Designing a nanobody against a Dyadobacter lipoprotein

Target lipoprotein: MKAQKLPLLISLLLVAGSNACEPGPGRKDINCTEEFRTVGVKISGEPLSDYYTIRLSTSDTIRAKPGIEPSSGWYWILDDSYKELLKNRKEVFRFIGKRGNATVVDEEYLIEADHCHINKVSGKDEI

Starting nanobody: QVQLQESGGGLVQAGDSLRLSCAASGRNFSLYYYGWFRQAPGKEREFVAASYDGTHYADSVKGRFTISRNNAKNTVYLQMNSLKPEDTAVYYCVAGPIAGDVDVSDPSEYDYWGQGTQVTVSS

A model of the two together, with the target as the first chain:
Amino acid sequence: MKAQKLPLLISLLLVAGSNACEPGPGRKDINCTEEFRTVGVKISGEPLSDYYTIRLSTSDTIRAKPGIEPSSGWYWILDDSYKELLKNRKEVFRFIGKRGNATVVDEEYLIEADHCHINKVSGKDEI
Amino acid sequence: QVQLQESGGGLVQAGDSLRLSCAASGRNFSLYYYGWFRQAPGKEREFVAASYDGTHYADSVKGRFTISRNNAKNTVYLQMNSLKPEDTAVYYCVAGPIAGDVDVSDPSEYDYWGQGTQVTVSS
Repeated sequence: MKAQKLPLLISLLLVAGSNACEPGPGRKDINCTEEFRTVGVKISGEPLSDYYTIRLSTSDTIRAKPGIEPSSGWYWILDDSYKELLKNRKEVFRFIGKRGNATVVDEEYLIEADHCHINKVSGKDEI
Repeated sequence: QVQLQESGGGLVQAGDSLRLSCAASGRNFSLYYYGWFRQAPGKEREFVAASYDGTHYADSVKGRFTISRNNAKNTVYLQMNSLKPEDTAVYYCVAGPIAGDVDVSDPSEYDYWGQGTQVTVSS
């Protein structure tokens, strides 16, 4: 709870081959996986012409950063860059997908974050 | 676009009980928090109760009113016991999407409001 820290890859020389130990006596560190977790949805049919996520609590529109492109019908909703925003809480996000001027996907996702990663609590994997 | 439709209002005598219902539609019921506000003639809207991370009540109604819901029917209820003339008001069902820290007593936290149902308590 308190003075924390911390990945434990550090005690390597003395505990090579085995990574047990630390003193956190009254404290135990939680190590996170190194993955950069992403929540997305697979959309069947023709590609969406536009897509974005709305954070409903603020009405903010959220878009994937340049370089994140749909692949094989999979579309980005949110990723671990929002981990600190959502730490120890959960919020509803709305995914909008368009073909031309028509909204063809309008789905809500409940997303939370723990200390390490965002997680989808509910919402469709495929549409 | 959550649609909220209240029912169950009416004229009752002091000391009576009344149960309000609010049917919610348009979005996934489980992704929203719900509450009740009321507005008496000439007064501001006042928080009554909310169902989000437990139940929450205004001091003036604690012990007399109970908020509950039936997820299978997409319905929120306000059970009002020991009614007083001071409870006379239009009662609004309200909803907002689940979020982090929410002040359930703040009307700006609720994106969706029903049309209201009148409750009149005569002495």

The site lies mainly on the target's strands, where hydrophobic V92 and L110 sit among charged R89, K90, E91, R94, D106 and E108, with L56 on a nearby loop. The binder meets it with its CDR1 and CDR3 loops. Numbering runs sequentially along each chain and follows no antibody scheme.

All structures and binding effects here are computed predictions, not measurements. Each design is compared with its parent, the best design so far.

1. Binder G100 in CDR3 only grazes target R89, K90 and E91. What does G100R do? Result: The modelled interface deteriorates. Arginine rests against target R89 and E91 and hydrogen-bonds to the L85 backbone, but it also approaches R55, and repulsion may outweigh those gains.

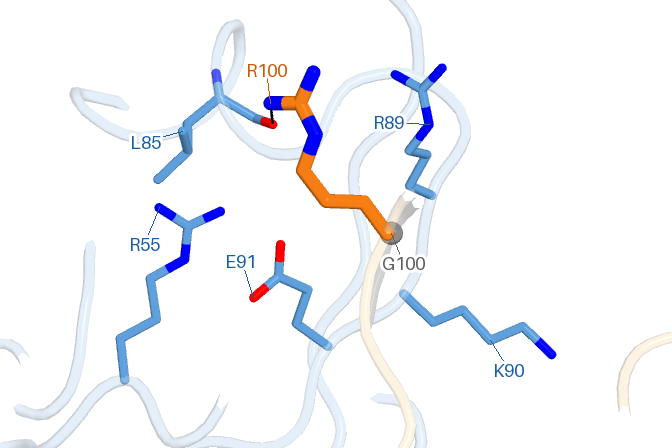
G100R is shown with the old residue gray, the new one orange, and target residues, including R55, R89 and E91, blue. Each close-up shows one of several predicted models, with close polar atoms joined by dashes; a bond that most other predictions lack is treated as absent in the text.

2. Binder L31 in CDR1 lies against target V92, E108 and L110. How does its isomer fare in L31I? Result: The modelled interface deteriorates sharply. Isoleucine touches the same residues, so the contacts do not explain the loss; branching nearer the backbone may fit poorly here.

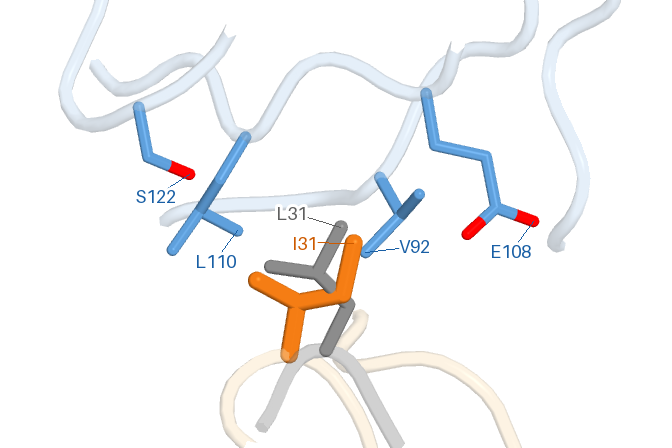
L31I is shown with target V92, E108, L110 and S122.

3. Next to L31, binder Y32 presses on target E108 and hydrogen-bonds to it. What follows from L31R with Y32N? Result: There is a large deterioration, and no reliable binding pose emerges. Losing both leucine and aromatic packing may be responsible, though the two effects cannot be separated.

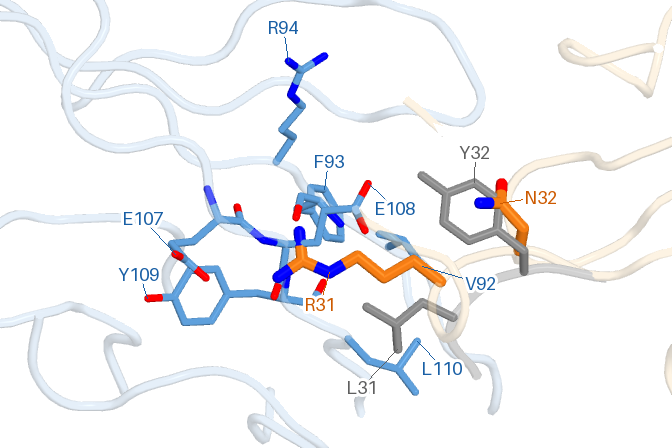
L31R and Y32N are overlaid on the parent's pose near target V92, E108 and L110.

4. Binder S30 in CDR1 has no lasting target contact, while L31 touches target V92, E108 and L110. What about S30N with L31H? Result: The modelled interface improves, and this design becomes the parent. H31 keeps leucine's contacts, reaches target S122 and hydrogen-bonds to both E108 and S122, while N30 only brushes target L110. A ring that both packs and hydrogen-bonds plausibly suits this mixed patch, although neither substitution is tested alone.

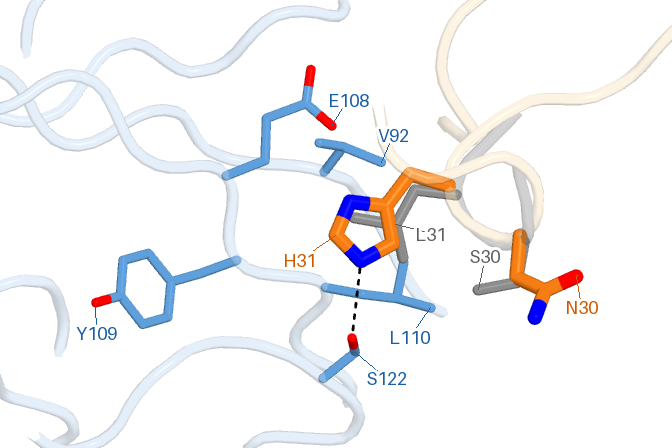
S30N and L31H appear near target V92, E108, L110 and S122, with the earlier binder overlaid on the new pose.

5. Binder H31 now hydrogen-bonds to target E108 and S122, and G100 skims target R89 to E91. What happens with H31Q and G100Q? Result: The modelled interface deteriorates greatly, leaving the binder's placement uncertain. Glutamine may not reproduce the ring's fit, or CDR3 may need its glycine.

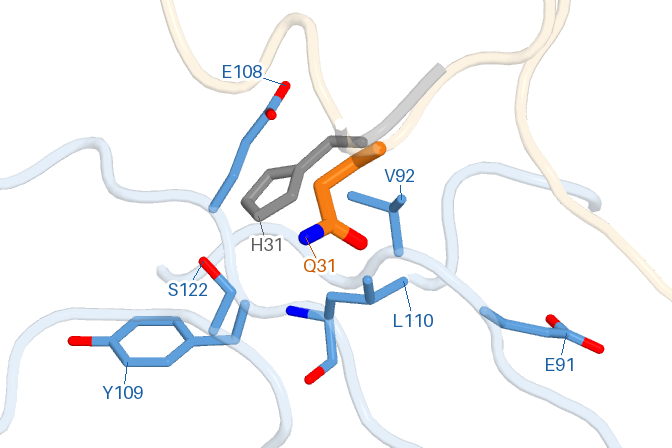
H31Q is overlaid on the parent's pose beside target E108, L110 and S122.

6. Binder D53 in CDR2 makes no consistent target contact. Does D53E matter? Result: The modelled interface is essentially unchanged, and the parent stays. The longer side chain keeps its charge and still finds no steady partner.

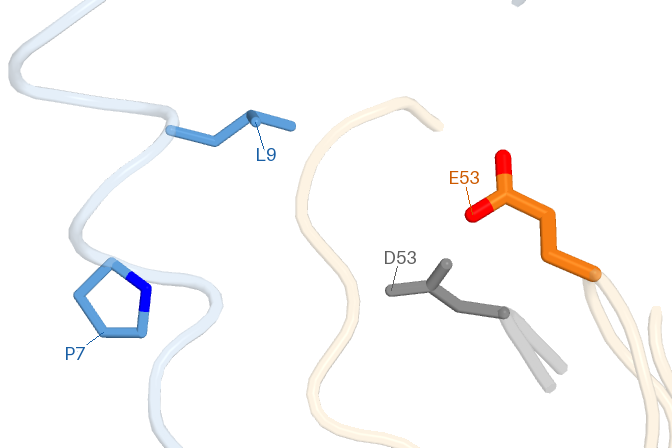
D53E is shown with target P7 and L9.

7. Binder Y32 engages target E108, while G100 lightly touches target R89 to E91. How do Y32G and G100L fare together? Result: Deterioration is severe, with no dependable pose. Glycine cannot supply tyrosine's packing or hydrogen bond, and leucine may crowd CDR3; either could be the cause.

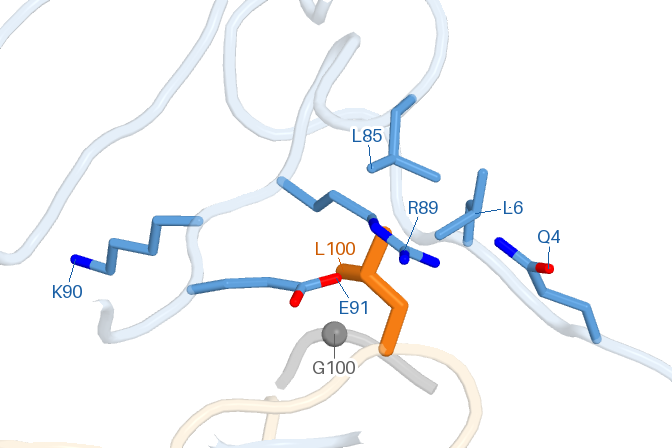
G100L is overlaid on the parent's pose near target R89, K90 and E91.

8. Binder R27 in CDR1 forms salt bridges with target D106 and E108, despite the nearby positive R94. Binder D103 in CDR3 has no steady contact. What do R27P and D103S do? Result: The modelled interface deteriorates sharply. Neither new residue holds on to the target. Binder Q1 and N28 gain contacts with target E108, and H31 with target Y109, but these probably cannot replace the salt bridges.

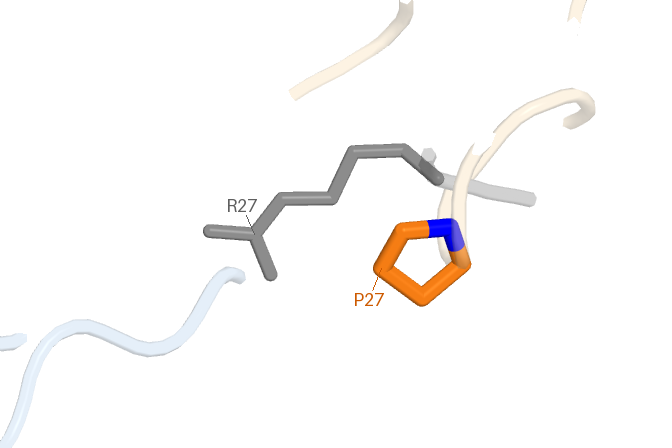
R27P is shown with the parent overlaid on the variant's pose.

9. Binder R27 pairs with target D106 and E108, whereas Y52 in CDR2 lacks a regular partner. What comes of R27H with Y52I? Result: The modelled interface suffers a large deterioration. H27 touches and hydrogen-bonds to target E108, I52 makes no steady contact, and binder D101 gains a salt bridge with target R89. Shorter and mostly neutral, histidine loses arginine's salt bridges, a likely cost, though Y52I may contribute.

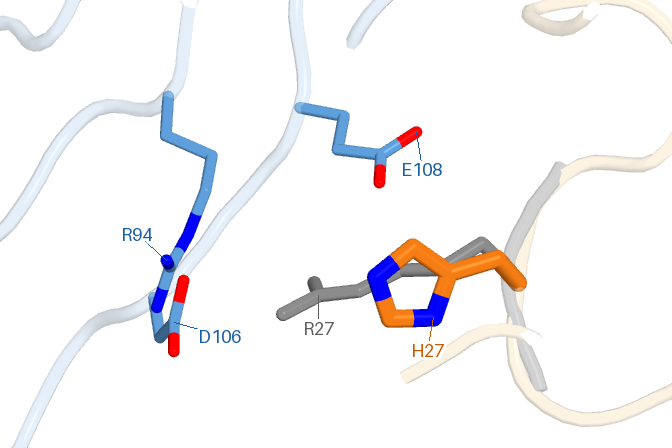
R27H is shown with target R94, D106 and E108.

10. In CDR3, binder P97 sits against target L56 and V92, and G100 grazes target R89 to E91. What about P97H with G100Y? Result: The modelled interface deteriorates greatly. H97 keeps proline's partners and hydrogen-bonds to target E108, while Y100 lies against target R89 and E91 and hydrogen-bonds to R55. However, the pose shifts, and binder R27 loses its salt bridge to target D106 and its packing on E108. The added bulk seems to buy new contacts by disturbing established ones.

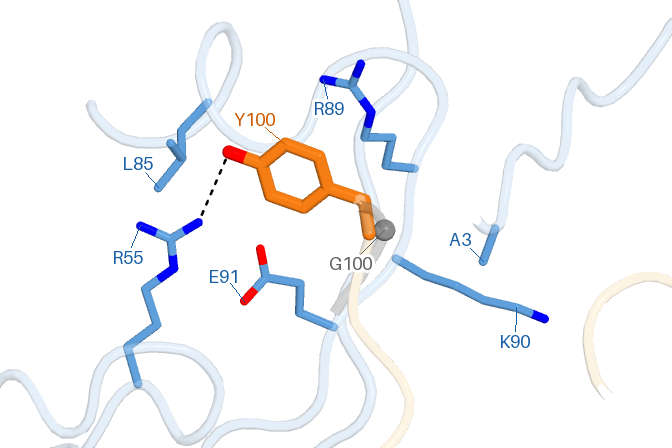
G100Y is shown with target R55, R89 and E91.

11. Binder Y32 hydrogen-bonds to target E108, and D101 in CDR3 only brushes target R89 in this parent. What is the effect of Y32F with D101N? Result: A steep deterioration leaves no trustworthy pose. These modest substitutions remove a hydroxyl and a negative charge, suggesting that at least one of them matters.

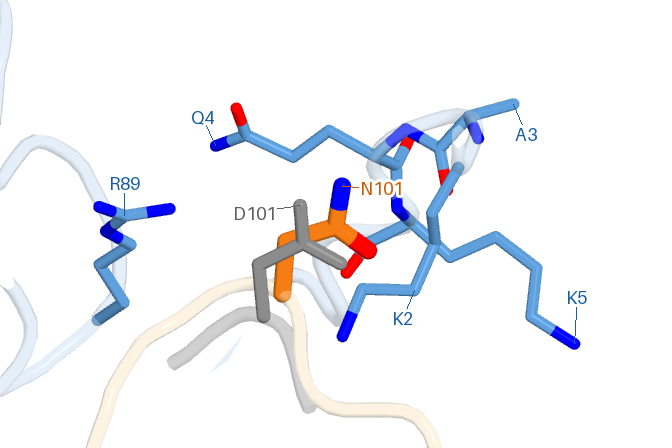
D101N is overlaid on the parent's pose near target K2, K5 and R89.

12. Binder P97 contacts target L56 and V92. What does P97G do alone? Result: The modelled interface deteriorates severely, and the binder cannot be placed reliably. Proline probably supplies both hydrophobic contact and loop rigidity, neither of which glycine offers.

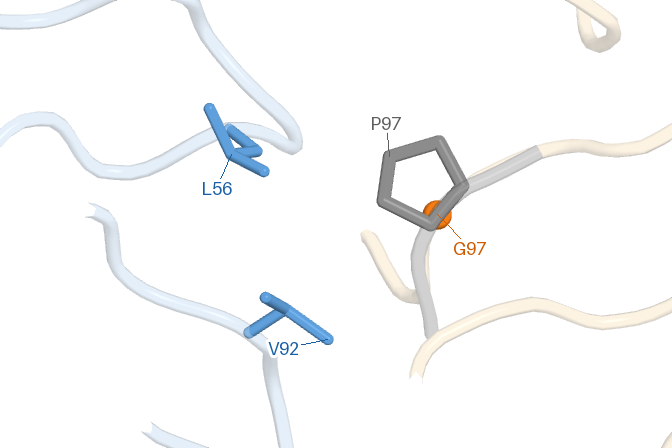
P97G is overlaid on the parent's pose beside target L56 and V92.

13. Binder N28 in CDR1 lightly touches target E108 and S122. How does N28P fare? Result: The modelled interface improves, making this the new parent. P28 settles against target E108, and binder H31 gains contact with target Y109. Proline may hold CDR1 in a shape that suits the site.

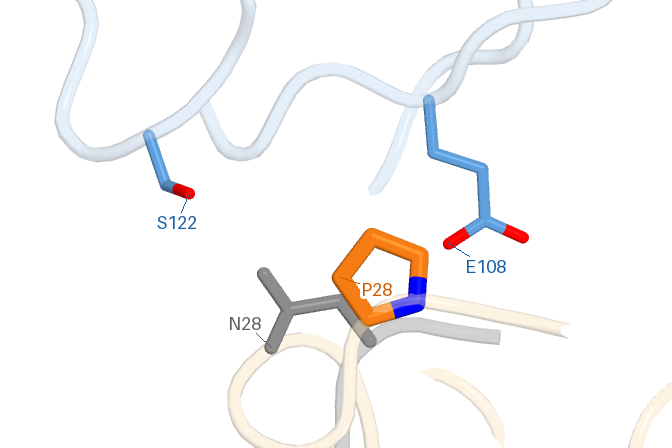
N28P is shown with target E108 and S122.

14. Binder P28 now rests on the acidic target E108. What happens with P28K? Result: The deterioration is large, with no convincing pose. Although lysine complements the nearby charge, proline's backbone restraint appears to matter more.

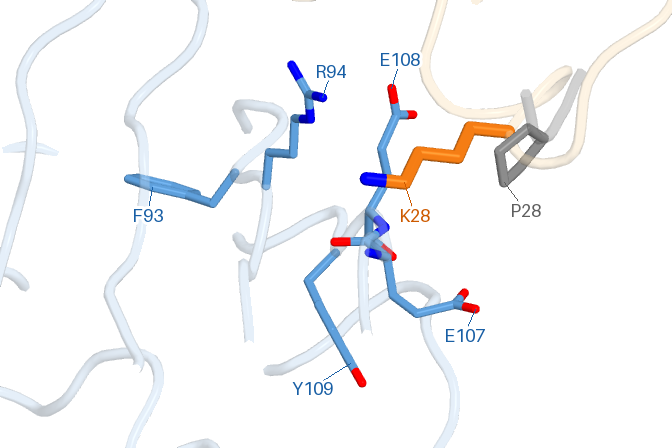
P28K is overlaid on the parent's pose near target R94, E107 and E108.

15. Binder R27 pairs with target D106 and E108, and H31 hydrogen-bonds to target E108 and S122. What follows from R27H with H31I? Result: The modelled interface deteriorates sharply, and the pose becomes uncertain. Losing arginine's charge and histidine's hydrogen bonds probably undermines CDR1, though their separate shares are unknown.

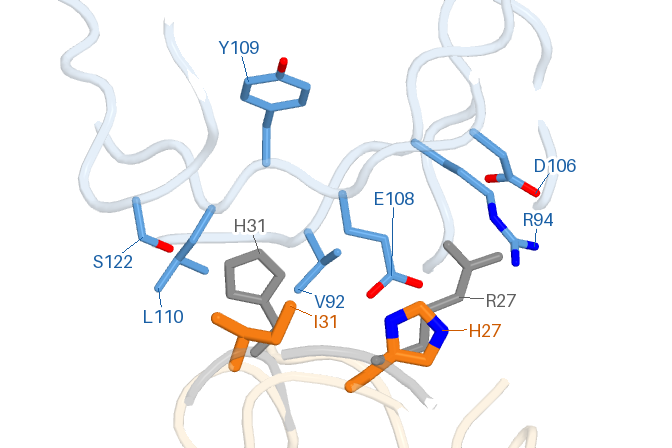
R27H and H31I are shown with target D106, E108, L110 and S122.

16. Neither binder Y52 in CDR2 nor G96 in CDR3 touches the target consistently. What do Y52D and G96I do? Result: The modelled interface improves, and both substitutions are kept. Neither new residue makes steady contact, but binder D53 gains a salt bridge with target K90. The effect may be indirect, through loop positioning, and cannot be assigned to either substitution.

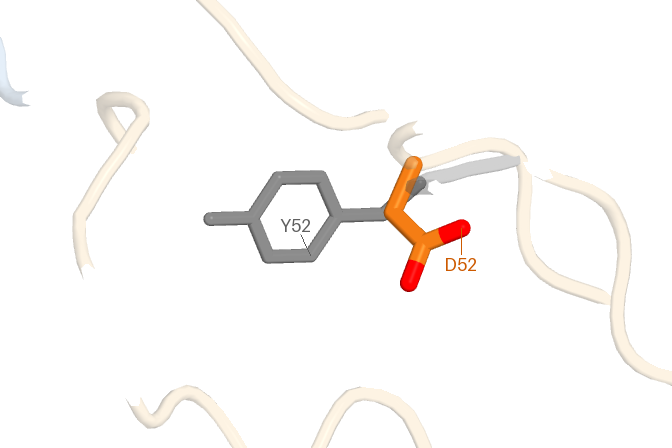
Y52D is shown with no target residue close enough to draw.

The best design carries N28P, S30N, L31H, Y52D and G96I, and its confidently modelled interface is greatly improved over the start.

Final nanobody: QVQLQESGGGLVQAGDSLRLSCAASGRPFNHYYYGWFRQAPGKEREFVAASDDGTHYADSVKGRFTISRNNAKNTVYLQMNSLKPEDTAVYYCVAIPIAGDVDVSDPSEYDYWGQGTQVTVSS

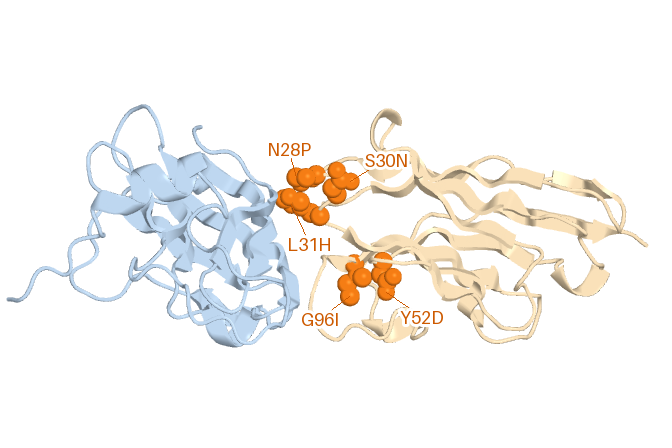
The final complex shows the target in pale blue, the binder in pale orange and the substituted side chains as orange spheres.

What does this target want from a binder? The predictions favor a CDR1 gathered around target E108. Binder R27 supplies a long, positive side chain that also reaches target D106, P28 a rigid ring, and Y32 an aromatic hydrogen-bond donor. Binder H31 packs across target V92, Y109 and L110 while hydrogen-bonding to E108 and S122.

In CDR3, they favor compact P97 against target L56 and V92, and glycine at binder position 100. Binder I98 lies against target K90 and L110 and pairs backbone to backbone with V92, while binder A99 touches target E91; neither position is varied. Acidic binder D53 and D101 complement target K90 and R89, and D52 and I96 are favored as a pair.

The predictions argue against isoleucine at binder position 31, replacing P28 or P97, and adding positive charge at 100. Less certainly, because the substitutions come in pairs, they also discourage other bulky residues at 100 and the loss of R27's charge or Y32's hydroxyl.